Biochemist: Which surface does this nanobody cover on its target, an MmcQ/YjbR family DNA-binding protein? Both chains are numbered sequentially, with no antibody scheme.

Target: MDLERAKAVCRGFPGATEDIKWSNVLAFSVGGRLFALCGAEAHSTRGMSFKVDAERFLELTDRPGFRPAPYLARAGWVLVARPDALDDAEMAALLHRSYRLIVARLTKKLQLTLENP

Starting nanobody: EVQLVESGGGLVQAGGSLRLFCAASGFDVHIYLMAWLRQAPGKRREWVALILLGGVEVYAKSVKDRFTISRDNAKNTVSLQMNSLKPEDTAIYFCAKENYKSEVDIYSWGQGTQVTVSS

The two are predicted to dock like this:
């Protein structure tokens, strides 16, 4: 998935917000909690980081192009260095799963608000 | 109980069209990620199309511009319109629902429907 397309997917999730952190990182959040990180610049080579299920962390980090995310690996985050090497449907599914994992940590009231905007 | 029932598969000539349907029960299709996957003989199950929360549609590169995923909230169904079919599209097609509360069974799927594309 092209990085600009991956950003557009993240923007499309209910209640998603974006902010630039550390001068050059585009951060996507829901309910004040991060669910995806990438380079803020167009055509950035930083890749995309996101949360995965605990059961999938070792499987995913053993795949070519996946590795533990810097500073966030203990929280179950992975880095995809080249999102354009993944099929669009697979990349979208991974980003959506990260969003859902973070939403599951929000208050029930906020979860219901996100389901019924 | 969550159930997903795929239908609309069959035999079609290359270049033809087919429409698959997924009847869902036990949940509302509009509040979950819904997807179509497929599995060809001897291959791993692969993503075909997704419809995300907020209505964003994402397609595998191999089917982009030929296949369309859609959702009918009133009928509680998801469909896959398949145009310009190729022999390599031959597979069992599965409808899938995301299970956001389970870390063990991440997706629920039906029994699948066979699509066969002849040259």
């Amino acid at each position: 998935m092209d990085l600009e397309r991956a950003k557009a997917v993240c923007r499309g999730f209910p209640g998603a917000t974006e902010d630039i952190k550390w001068s050059n990182v585009l951060a996507f959040s829901v309910g004040g909690r991060l669910f995806a990180l990438c380079g803020a610049e167009a055509h950035s080579t930083r890749g995309m980081s996101f949360k995965v299920d605990a059961e999938r962390f070792l499987e995913l980090t053993d795949r070519p192009g996946f590795r533990p995310a810097p500073y966030l690996a203990r929280a179950g985050w992975v880095l995809v260095a080249r999102p354009d090497a993944l099929d669009d449907a697979e990349m979208a599914a991974l980003l959506h799963r990260s969003y859902r994992l973070i939403v599951a940590r929000l208050t029930k009231k906020l979860q219901l608000t996100l389901e019924n905007p | 109980e969550v159930q997903l029932v795929e239908s609309g598969g069959g035999l079609v000539q290359a270049g033809g069209s087919l429409r698959l349907f997924c009847a869902a029960s036990g949940f509302d299709v509009h509040i979950y990620l819904m997807a179509w996957l497929r599995q060809a003989p001897g291959k791993r199950r692969e993503w075909v199309a997704l419809i995300l929360l907020g209505g964003v549609e994402v397609y595998a590169k191999s089917v982009k511009d030929r296949f369309t995923i859609s959702r009918d909230n009133a009928k509680n169904t998801v469909s896959l319109q398949m145009n310009s079919l190729k022999p390599e599209d031959t597979a069992i097609y599965f409808c899938a629902k995301e299970n956001y509360k389970s870390e063990v069974d991440i997706y629920s799927w039906g029994q699948g429907t066979q699509v066969t594309v002849s040259s």

Structural biologist: A mostly helical face and its neighbouring loops. Every structure and binding change here is a computational prediction, not an observation.

Biochemist: Binder Glu98, in CDR3, forms a salt bridge with target Arg97 and lies against Arg100. Is Glu98Trp tighter, looser or the same?

Structural biologist: Predicted looser, with no reliable pose, so the start remains the running best. Those arginines probably favor an acid over a bulky neutral ring.

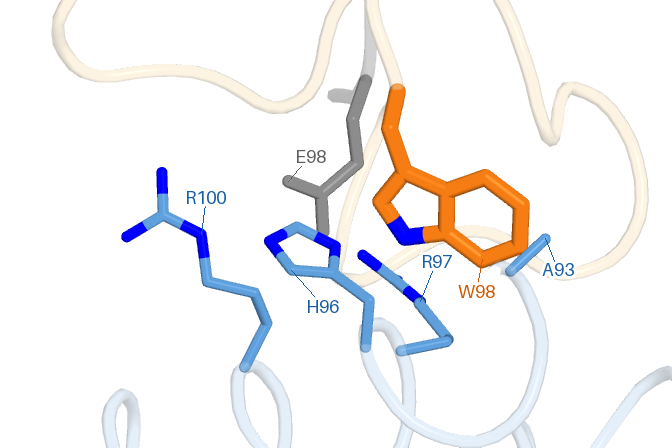
Glu98Trp is overlaid on the earlier pose, old side chain gray and new orange, with target Ala93, His96, Arg97 and Arg100 in blue. Dashes in these pictures mark polar contacts in a single prediction; the text goes by what most predictions agree on, which may be fewer bonds.

Biochemist: Binder Leu50, in CDR2, rests on target Ala89 and Ala93. What does Leu50Lys do to affinity?

Structural biologist: It is predicted to reduce it, leaving the placement uncertain. Burying a charge against two methyl groups is probably costly.

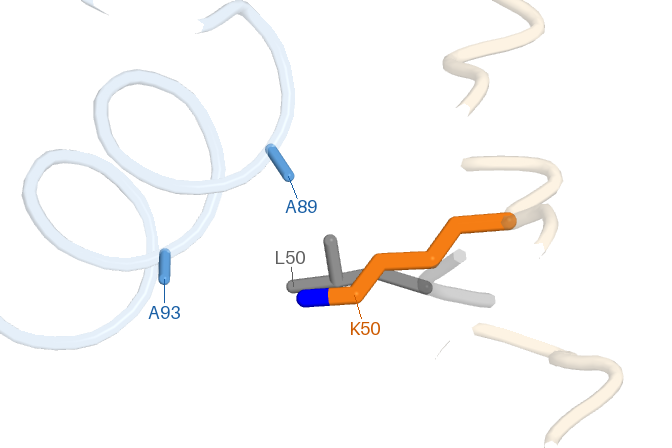
Leu50Lys is shown with target Ala89 and Ala93.

Biochemist: Binder Val56, in CDR2, grazes target Arg5. Is Val56Thr likely to reinforce the interaction?

Structural biologist: Yes, greatly, by prediction, making it the running best. Threonine brushes target Val9 and Gly12, and binder Tyr100 gains a backbone hydrogen bond to target Arg97. A hydroxyl may suit this edge, though the contacts hardly explain so large a gain.

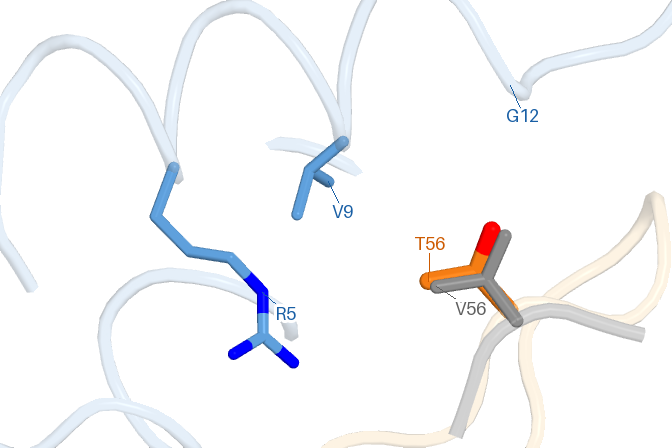
Val56Thr is shown with target Arg5, Val9 and Gly12.

Biochemist: Binder Val58, in CDR2, sits against target Asp88 and Ala92. Does the Val58His variant lose affinity?

Structural biologist: Yes, a large loss is predicted, and no convincing pose emerges. The polar ring may fit poorly where compact valine sat.

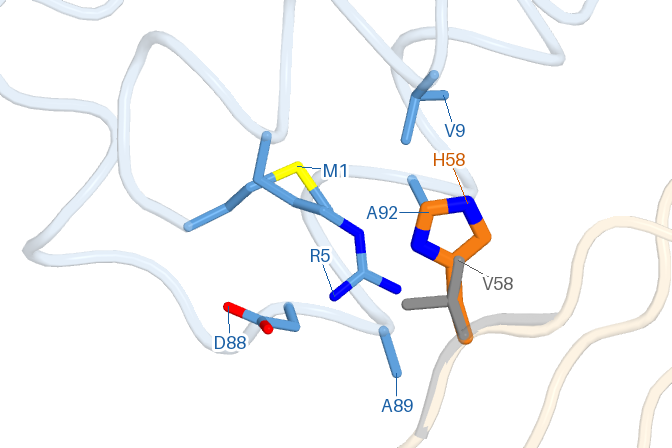
Val58His is overlaid on the earlier pose, near target Arg5, Asp88 and Ala92.

Biochemist: Back at binder Leu50, over target Ala89 and Ala93, is Leu50Phe worth pursuing?

Structural biologist: No, modelled binding is far worse, without a dependable pose. Being nonpolar seems insufficient: a rigid ring may crowd the helix.

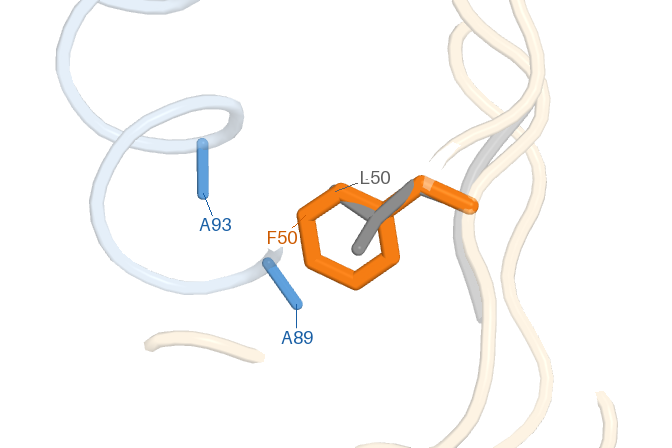
Leu50Phe is shown with target Ala89 and Ala93.

Biochemist: Binder Gly54, in CDR2, just reaches target Gly12 and Pro14. How does Gly54Glu change affinity?

Structural biologist: Predicted affinity falls sharply, and the pose is unresolved. There may be little room for a side chain, or the loop may need glycine's flexibility.

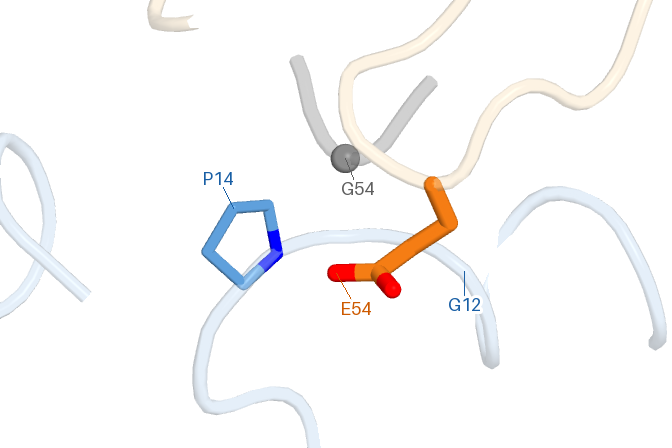
Gly54Glu is shown with target Gly12 and Pro14.

Biochemist: What is your verdict on Val58Met, replacing the binder valine against target Asp88 and Ala92?

Structural biologist: Looser, in the model. Methionine keeps target Asp88 and reaches Met1, Arg5 and Val9. The pose shifts: binder Trp47 gains target Asp87 and Asp88, but binder Trp47 and Leu50 lose target Ala93, and binder Leu52 loses target His96. The longer chain probably displaces the binder.

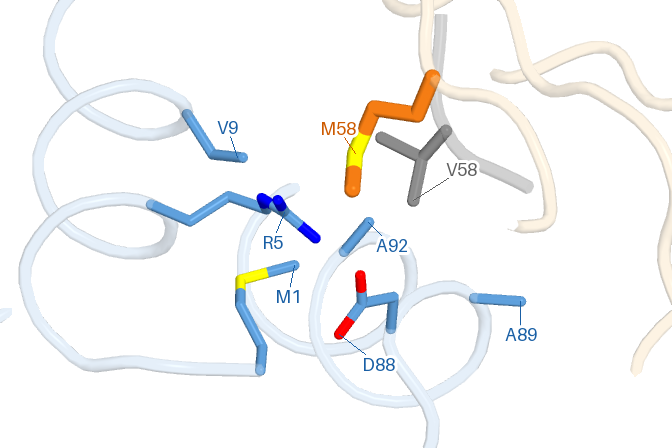
Val58Met is shown with target Met1, Arg5, Val9, Asp88 and Ala92.

Biochemist: Binder Lys101, in CDR3, skims target Arg97 and Gln111. What does Lys101Asn do to affinity?

Structural biologist: It reduces computed affinity. Asparagine only grazes target Ala104, and binder Tyr100 loses its backbone hydrogen bond to target Arg97, apparently with little packing in return.

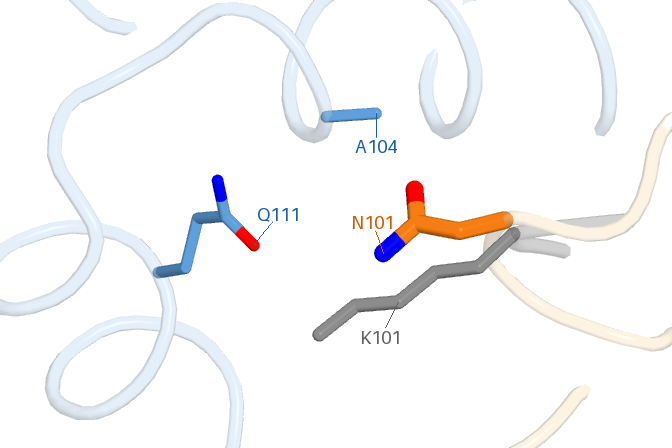
Lys101Asn is shown with target Ala104 and Gln111.

Biochemist: Binder Leu52, in CDR2, nestles against target Phe13 and His96. Would Leu52Thr reinforce the interaction?

Structural biologist: No, it is predicted to undermine it severely, with no trustworthy pose. Threonine is probably too short and polar to span those rings.

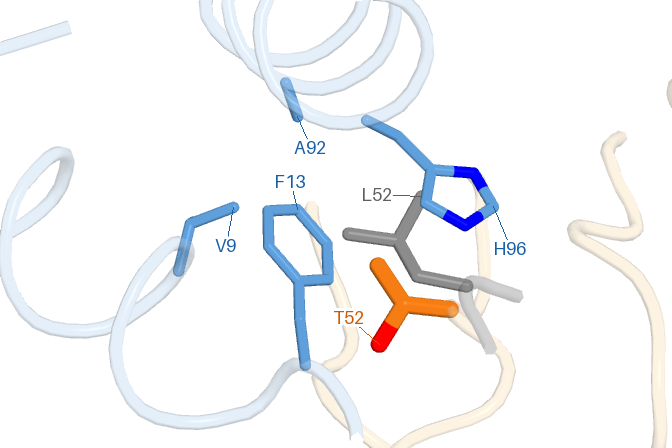
Leu52Thr is shown with target Val9, Phe13, Ala92 and His96.

Biochemist: Binder Leu33, in CDR1, leans on target His96. Does the Leu33Phe variant lose affinity?

Structural biologist: No, it gains predicted affinity, so the running best becomes Leu33Phe+Val56Thr. Phenylalanine still meets His96, perhaps offering that ring a broader face. Binder Leu50, Leu53 and Glu98 add packing against target Ala92, Tyr99 and Arg97, respectively, which may outweigh lost backbone hydrogen bonds to target Arg97 and Arg100.

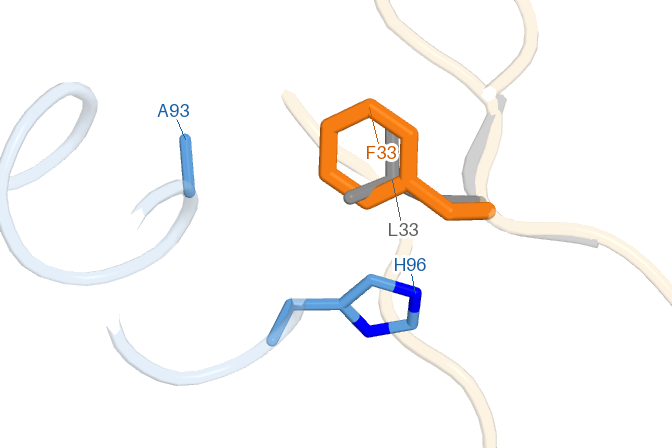
Leu33Phe is shown with target Ala93 and His96.

Biochemist: Binder Leu53, in CDR2, now touches target Pro14, His96, Tyr99 and Arg100. Is Leu53Tyr worth pursuing?

Structural biologist: No, it is expected to bind worse. Tyrosine keeps those partners, adds target Glu115, and hydrogen-bonds to the target backbone at Leu114 and Glu115. The contacts alone don't explain the loss.

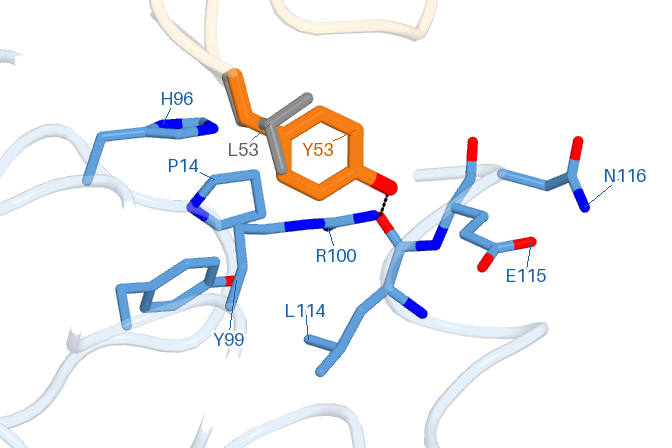
Leu53Tyr is shown with target Pro14, His96, Tyr99, Arg100, Leu114 and Glu115.

Biochemist: Binder Leu52 now contacts target Phe13, Ala92 and His96. How does Leu52Tyr change affinity?

Structural biologist: The prediction is a steep drop, with no settled pose. Since threonine also fares badly, this niche seems to want leucine's size and nonpolar character.

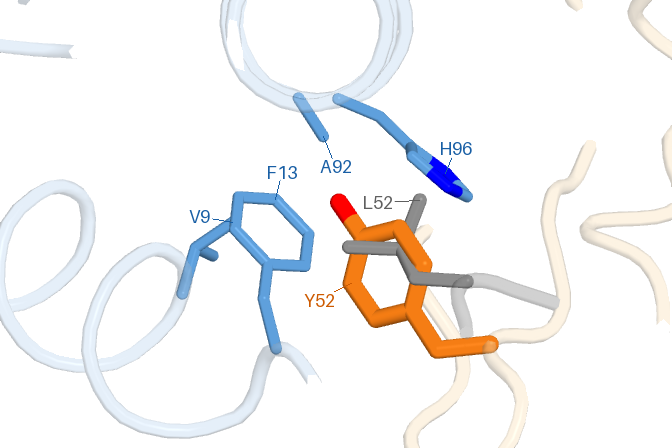
Leu52Tyr is shown with target Val9, Phe13, Ala92 and His96.

Biochemist: Binder Lys101 has no lasting target contact in the running best. Is Lys101Pro tighter, looser or the same?

Structural biologist: Predicted tighter, and the edit joins the running best. Proline settles against target Leu101 and Ala104, and binder Tyr100 gains a hydrogen bond to target Gln111, although binder Leu52 and Leu53 lose target Ala92 and Arg100, respectively. Proline probably supplies nonpolar packing that asparagine cannot, and may stiffen the loop.

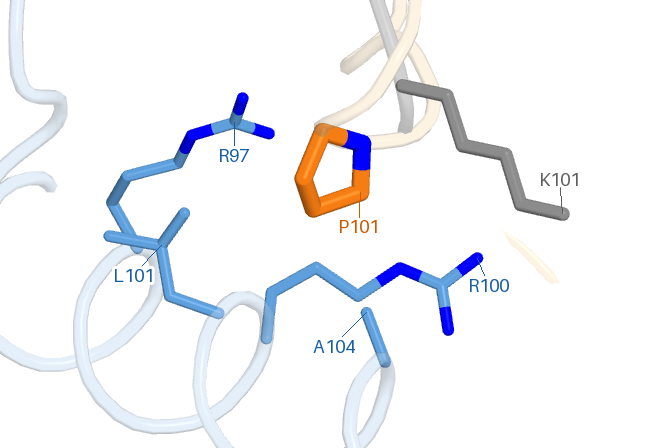
Lys101Pro is shown with target Arg97, Arg100, Leu101 and Ala104.

Biochemist: Binder Gly54 still brushes target Gly12 and Pro14. Does the Gly54Gln variant lose affinity?

Structural biologist: Yes, the computed loss is large, despite a hydrogen bond to the backbone of target Gly12. Glutamine is neutral, so size or backbone geometry explains both losses here more plausibly than charge.

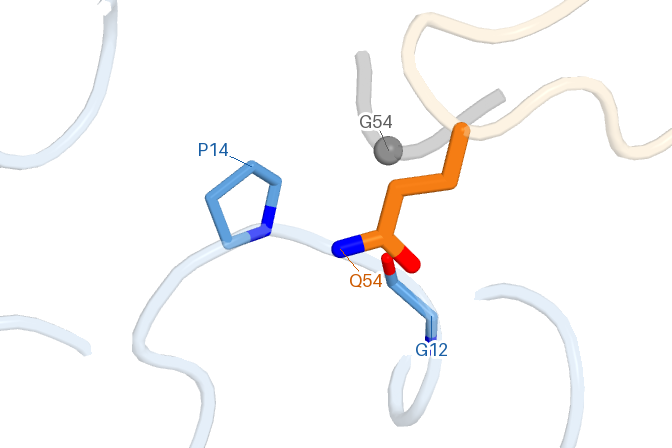
Gly54Gln is shown with target Gly12 and Pro14.

Biochemist: Binder Asn99, in CDR3, makes a backbone hydrogen bond to target Arg97. Is Asn99Asp likely to reinforce the interaction?

Structural biologist: No, predicted binding is much weaker and the pose uncertain. A backbone contact doesn't explain that, though the amide may help shape the loop.

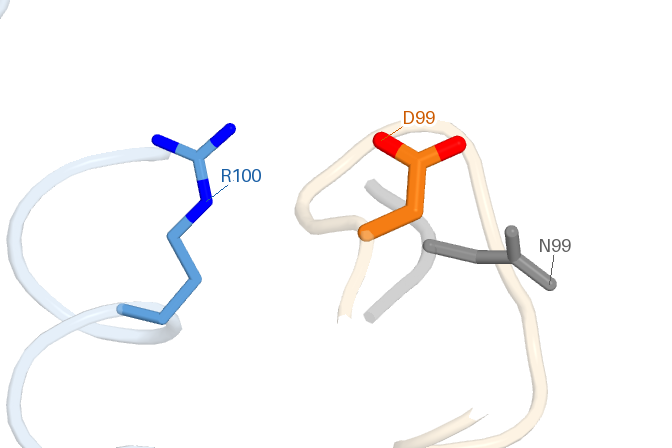
Asn99Asp is overlaid on the earlier pose, near target Arg100.

Biochemist: Binder Leu53 retains target Pro14, His96 and Tyr99. Is Leu53Arg worth pursuing?

Structural biologist: No, modelled binding is worse. Arginine keeps target Pro14, reaches Glu115 and hydrogen-bonds to the Leu114 backbone, but leaves His96 and Tyr99. As with tyrosine, polar contacts near the target's end may not repay the cost of shedding water.

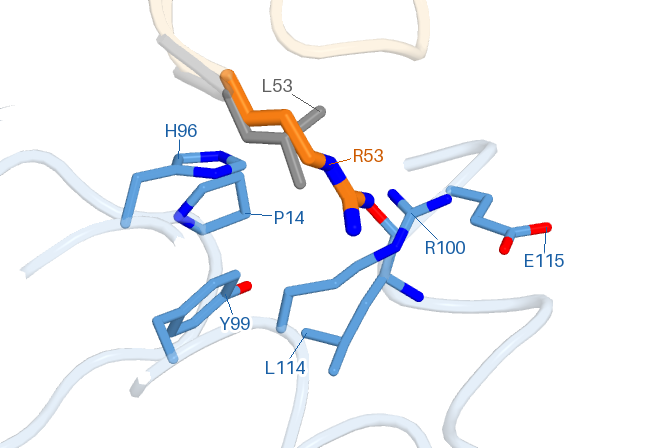
Leu53Arg is shown with target Pro14, His96, Tyr99, Leu114 and Glu115.

Biochemist: Which variant ranks highest overall?

Structural biologist: Leu33Phe+Val56Thr+Lys101Pro, predicted to bind far better than the start, with a confidently modelled interface.

Final nanobody: EVQLVESGGGLVQAGGSLRLFCAASGFDVHIYFMAWLRQAPGKRREWVALILLGGTEVYAKSVKDRFTISRDNAKNTVSLQMNSLKPEDTAIYFCAKENYPSEVDIYSWGQGTQVTVSS

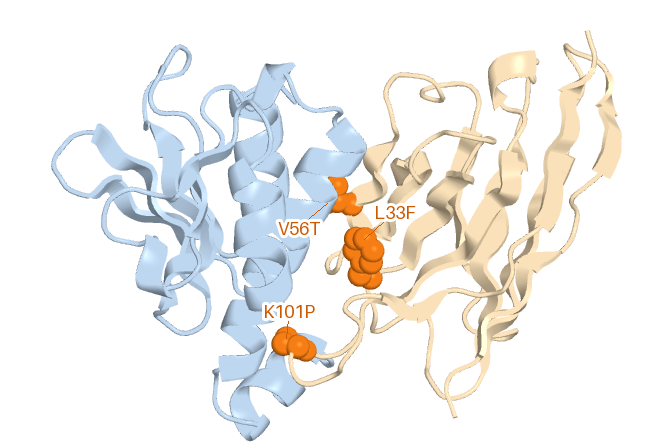
The final complex shows the target in pale blue and the binder in pale orange, with side chains that differ from the start as orange spheres.

Biochemist: So what does this target want from a binder?

Structural biologist: The predictions favor closely fitted nonpolar packing. Binder Trp47, Leu50 and Val58 cover the target's Ala89, Ala92 and Ala93 patch, while binder Phe33, Leu52 and Leu53 surround target His96. In CDR3, they favor acidic Glu98 beside target Arg97 and Arg100, neutral Asn99 in the binder loop, and binder Tyr100 and Pro101 against target Ala104. At the CDR2 edge, they favor small, polar Thr56 and unsubstituted Gly54.

They disfavor extra bulk at binder positions 50, 52, 53 and 58, a charge at 50, a short polar residue at 52, and an acid at 99 despite the nearby arginines. Added hydrogen bonds alone do not ensure better predicted binding.